How does a binder grip a helical surface that is rich in lysine and asparagine and offers only scattered nonpolar side chains? Charged and polar groups need partners if they are buried, while hydrophobic patches need a close fit. The target here is small ribosomal subunit protein bS20 from Finegoldia magna, and the binder is a nanobody, numbered sequentially along its chain. Every structure and binding outcome below comes from computation, not measurement.

Target sequence: MANIKSAIKRIDVTKLETARNKSKKSAIKTFIKKFEAAIEKNDKEDATKLFNLATKKIDQAASKNTISKNSAAKKISRMAKELNKLA

Starting nanobody: EVQLVESGGGTVQPGGSLRLSCEVSGTGFIIIAMGWDRQAPGKQRELVATIYVGGYKKYADSVKGRFAISRDKDKNTVYLEMNNLKPEDTAVYYCDVRTVPRRGDEMYYSWGQGTQVTVSS

At the start, the nanobody's CDR2 loop lies against target F51, N52, T55 and K56, with binder K58 forming a salt bridge to target D59. CDR1 and CDR3 cover target A73, S77, K81 and N84. Each mutant is built from, and compared with, the best design so far.

## Mutant 1

What does G104→L do in CDR3?

Prediction: The modelled interaction gets weaker. G104 hydrogen-bonds through its backbone to target K81, and with leucine the binder cannot be placed reliably. A bulky side chain may disturb this part of the loop.

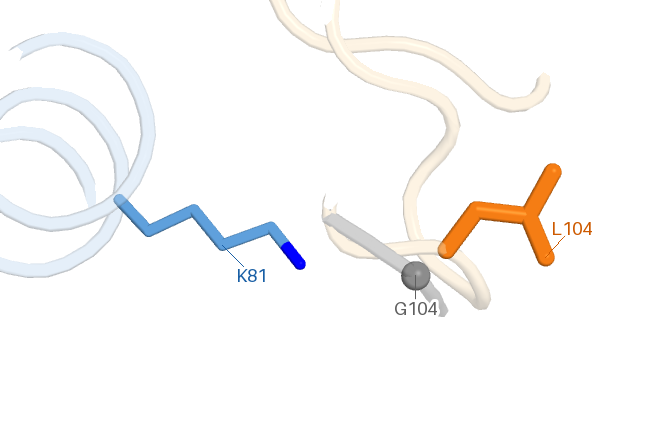
G104→L overlaid on the earlier pose near target K81, with the old side chain gray, the new one orange and target residues blue. Each close-up shows one of several predicted models, with close polar atoms joined by dashes; the text counts only contacts that most of the models share.

## Mutant 2

How do G54→N and Y56→F fare together in CDR2?

Prediction: Predicted binding is reduced. G54 grazes target T48, F51 and N52, while Y56 rests against T55 and K56 and bonds to N52 through its backbone. The mutant has no dependable pose, and either the added side chain or the lost hydroxyl could be responsible.

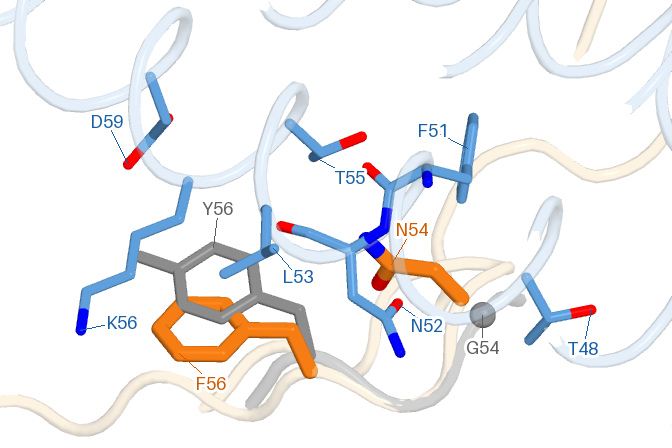
G54→N and Y56→F overlaid on the earlier pose, near target F51, N52, T55 and K56.

## Mutant 3

Does reversing a CDR3 charge with R102→D matter?

Prediction: Predicted binding is unchanged. Both residues hydrogen-bond to target K81 through the backbone, which probably explains why the charge counts for little.

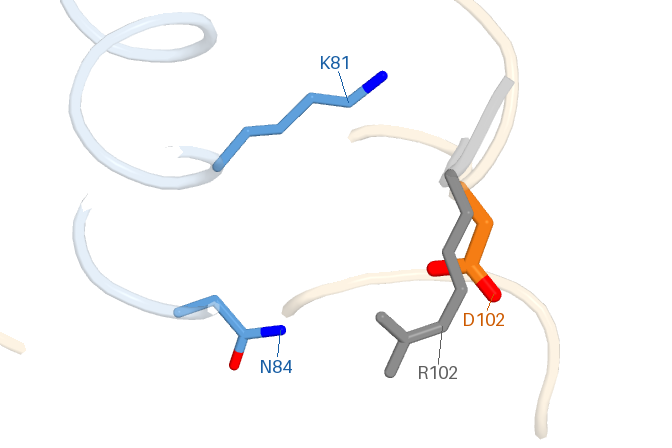
R102→D beside target K81 and N84.

## Mutant 4

What about G104→S in CDR3?

Prediction: The calculation is indifferent. Serine keeps the backbone bond to target K81, so this position seems to accept a small polar side chain, though not leucine.

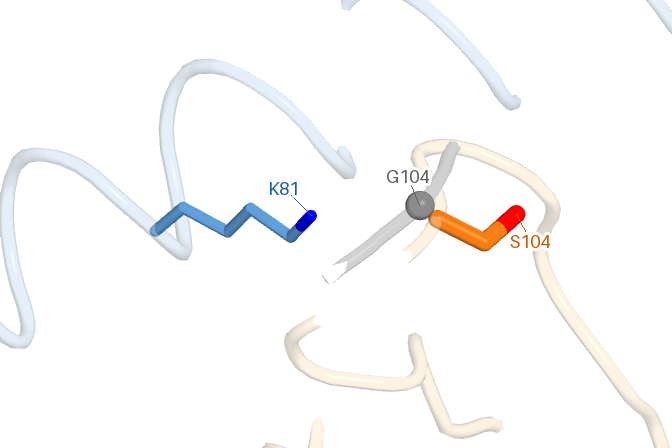
G104→S near target K81, with the old binder overlaid on the new pose.

## Mutant 5

What follows from G55→L in CDR2 with P101→D in CDR3?

Prediction: The pair is disfavored by the calculation. G55 brushes target N52 and the P101 backbone bonds to K81, but the mutant's placement is uncertain. Added bulk or the loss of proline's rigidity could each distort a loop.

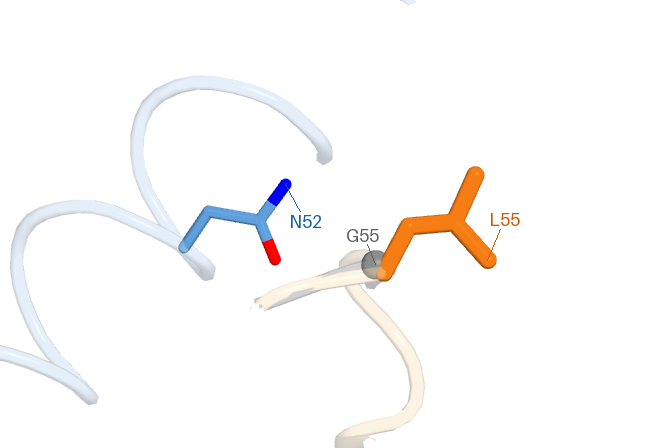
G55→L overlaid on the earlier pose near target N52.

## Mutant 6

How does G54→V fare alone in CDR2?

Prediction: The modelled interaction gets weaker. Glycine lies close to target T48, F51 and N52, and valine leaves no trustworthy pose. This turn may lack room for a side chain, or need backbone angles that suit glycine.

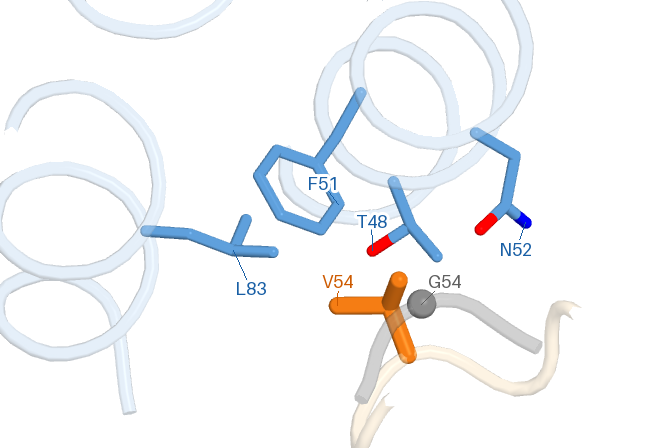
G54→V with target T48, F51 and N52.

## Mutant 7

What do I32→V in CDR1 and Y109→H in CDR3 do?

Prediction: Predicted binding is greatly improved, and both edits are carried forward. I32 lies against target S77, whereas V32 meets A80, and binder M107 gains contact with S77. The shorter side chain may let the helix sit closer. Neither residue at 109 touches the target consistently, but an indirect effect is possible, so the credit cannot be divided.

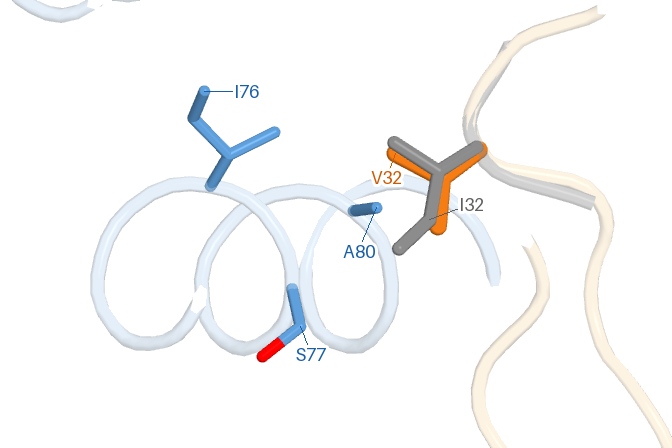
I32→V with target I76, S77 and A80.

## Mutant 8

What happens with V53→P in CDR2 and D105→G in CDR3?

Prediction: The modelled interaction gets stronger, and this becomes the best design so far. V53 touches target F51, while P53 reaches I76 and A80 as well. D105, by now bonded through its backbone to target S77, gives way to a glycine that skims N70 and K74.

The binder shifts: V32 moves from target A80 to A73 and I76, I30 trades N84 for S77, and V100 leaves K81. Fuller coverage of the nonpolar patch is a plausible reason for the gain, though neither edit is tested alone.

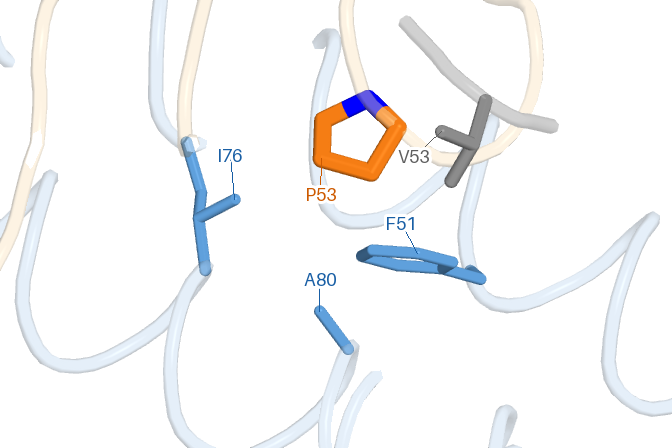
V53→P with target F51, I76 and A80.

## Mutant 9

How is V32→Y received in CDR1?

Prediction: It is strongly disfavored by the calculation. V32 nestles against target A73, I76 and S77, and tyrosine yields no reliable arrangement. Its ring is probably too large for that space.

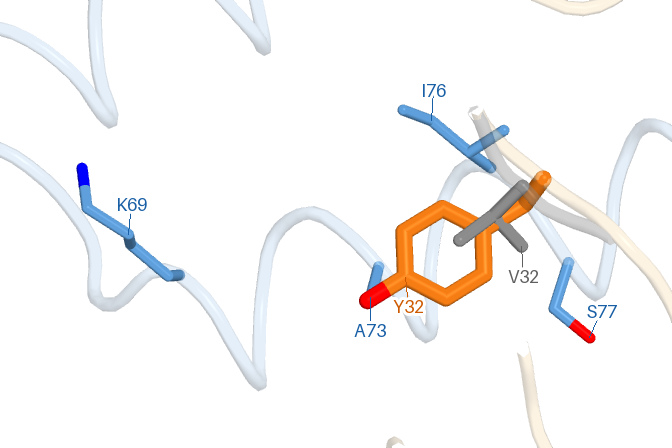
V32→Y overlaid on the earlier pose, near target A73, I76 and S77.

## Mutant 10

What does the CDR3 charge reversal E106→R do?

Prediction: Predicted binding is improved, and R106 is kept. E106 hydrogen-bonds to target N70, which arginine only brushes, while neighboring binder M107 gains contact with target K69. The loop may settle better, but the contacts do not clearly explain why a positive charge suits this lysine-rich surface.

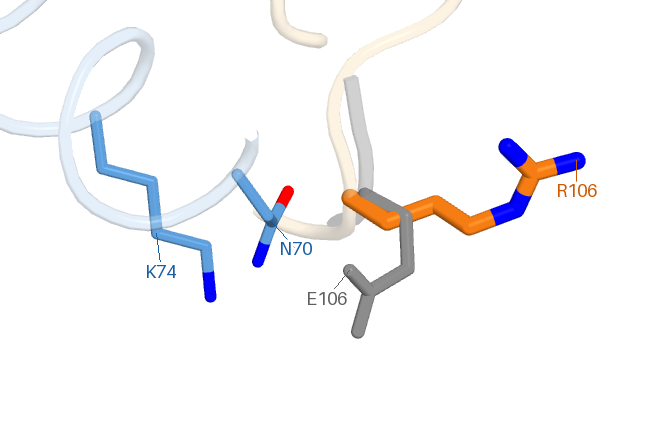
E106→R with target N70 and K74.

## Mutant 11

What is the effect of G54→S in CDR2?

Prediction: The modelled interaction gets much weaker. In the best design so far, the G54 backbone bonds to target N52; with serine, no convincing pose emerges. Together with the valine result, this suggests that even a small side chain upsets the turn.

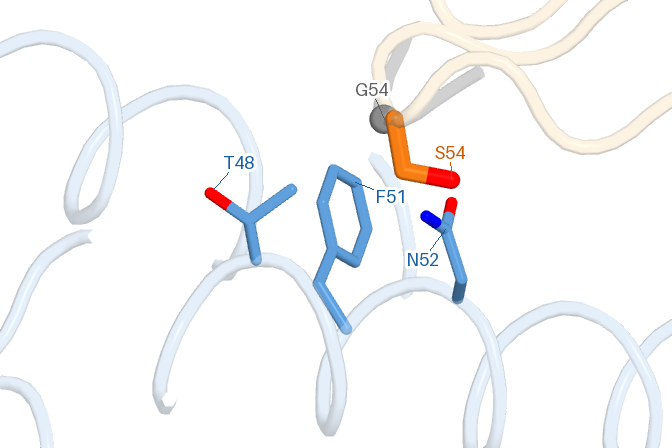
G54→S overlaid on the earlier pose, near target T48, F51 and N52.

## Mutant 12

What comes of P53→L in CDR2 with G105→D in CDR3?

Prediction: Predicted binding is sharply reduced. L53 keeps target F51 and A80 but loses I76, and D105 forms a salt bridge with K81. The binder slides back toward its earlier position: I30 regains N84 and loses S77, V100 and P101 engage K81, and V32 leaves A73 and I76. The salt bridge apparently cannot repay the lost nonpolar contact, though either edit could drive the shift.

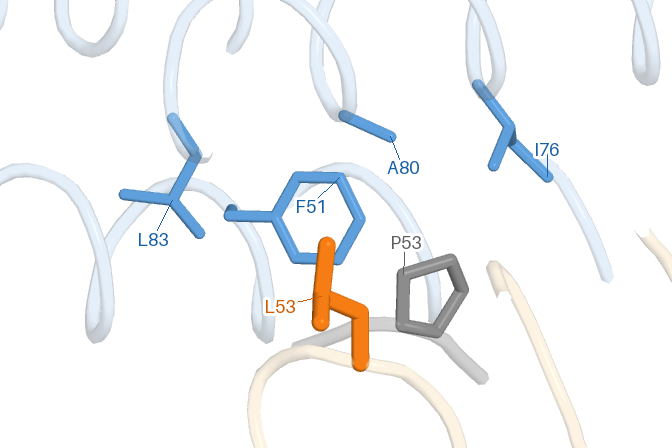
P53→L with target F51, I76 and A80.

## Mutant 13

Does I30→T in CDR1 change anything?

Prediction: The modelled interaction holds about level, so I30 stays. Threonine keeps the contact with target S77 and drops the one with K81, which therefore seems dispensable.

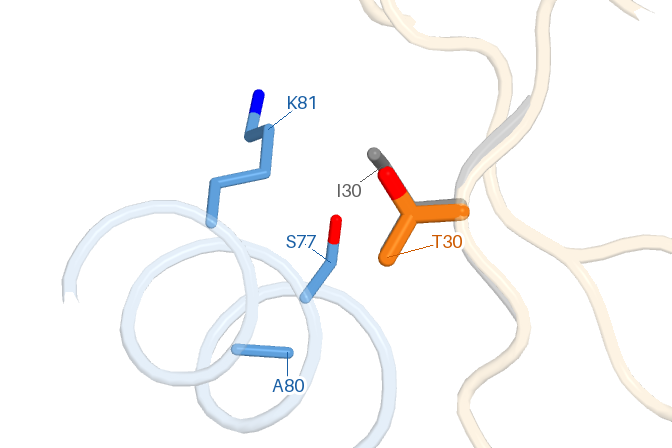
I30→T with target S77, A80 and K81.

## Mutant 14

How does G55→Y fare in CDR2?

Prediction: Predicted binding is greatly reduced. The G55 backbone now bonds to target N52, and the tyrosine mutant cannot be positioned with any certainty. As may be true of leucine here, bulk probably disrupts the turn's close approach.

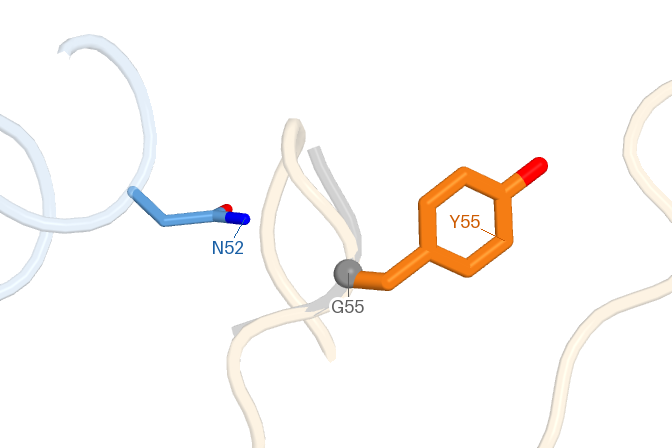
G55→Y overlaid on the earlier pose near target N52.

## Mutant 15

What does Y56→K do in CDR2?

Prediction: The calculation strongly disfavors it. Y56 lies against target N52 and K56 and bonds to N52 through its backbone, whereas lysine gives no settled pose. Replacing a flat ring with a positive charge beside target K56 plausibly costs packing and adds repulsion.

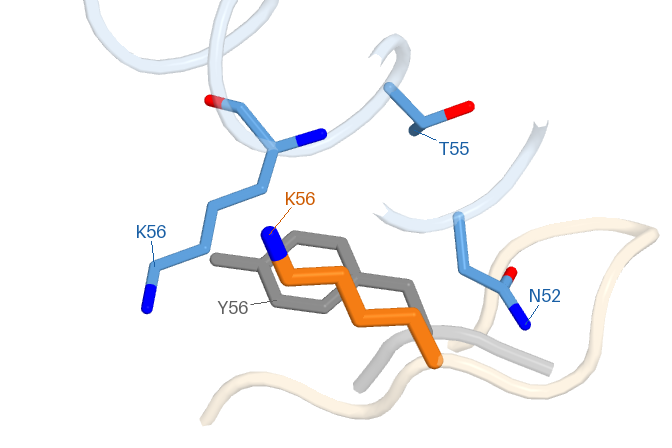
Y56→K overlaid on the earlier pose, near target N52, T55 and K56.

## Mutant 16

What results from I30→D in CDR1 with Y52→S in CDR2?

Prediction: The modelled interaction gets far weaker. I30 touches target S77 and K81, while Y52 spans T55, D59 and I76 and hydrogen-bonds to D59. The mutant's pose is unreliable. Losing the ring is a likely cause, but aspartate at 30 may also cost something that threonine does not.

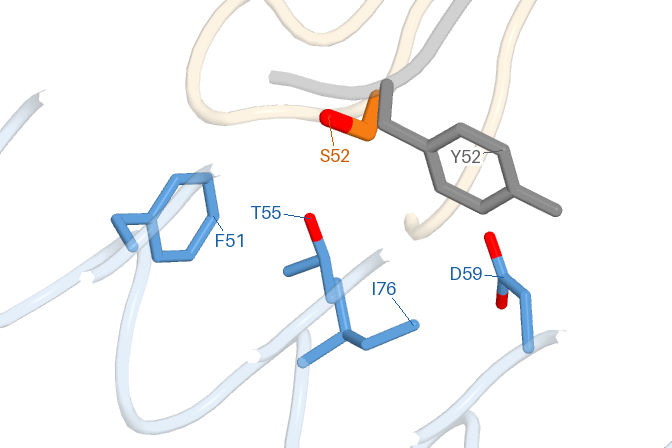
Y52→S with target F51, T55, D59 and I76.

## What this target wants

The best design overall is mutant 10, carrying I32→V, V53→P, D105→G, E106→R and Y109→H. Its predicted binding is far better than the starting nanobody's, and its interface is modelled with confidence.

Final sequence: EVQLVESGGGTVQPGGSLRLSCEVSGTGFIIVAMGWDRQAPGKQRELVATIYPGGYKKYADSVKGRFAISRDKDKNTVYLEMNNLKPEDTAVYYCDVRTVPRRGGRMYHSWGQGTQVTVSS

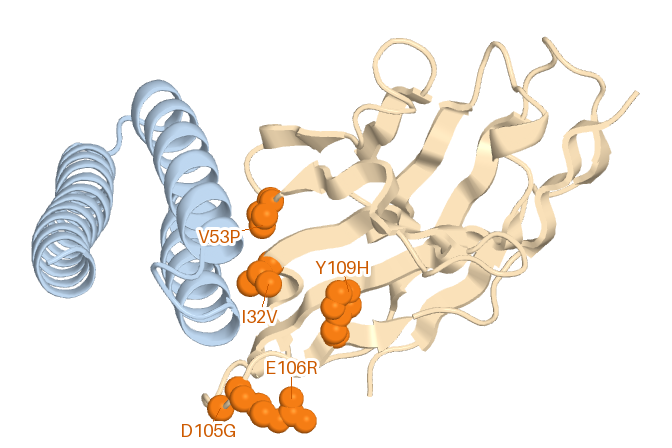
The final complex, with the target pale blue, the binder pale orange and side chains that differ from the start as orange spheres.

The predictions favor compact nonpolar side chains, binder V32 and P53, over target F51, A73, I76 and A80, with V100 and M107 extending the contact along the helix. They favor glycines at 54 and 55, whose backbones join that of Y56 in bonding to target N52. The favored design also keeps aromatic Y52 and Y56, with Y52 and K58 supplying polar partners for target D59. In CDR3, arginine is preferred to glutamate at 106, and G105 accompanies the better pose.

Binder positions 30, 102 and 104 tolerate threonine, aspartate and serine respectively, without predicted gain. The calculations argue against a large ring at 32, side chains at 54, bulk at 55 or 104, lysine at 56, and trading the fit around target I76 for a salt bridge to K81.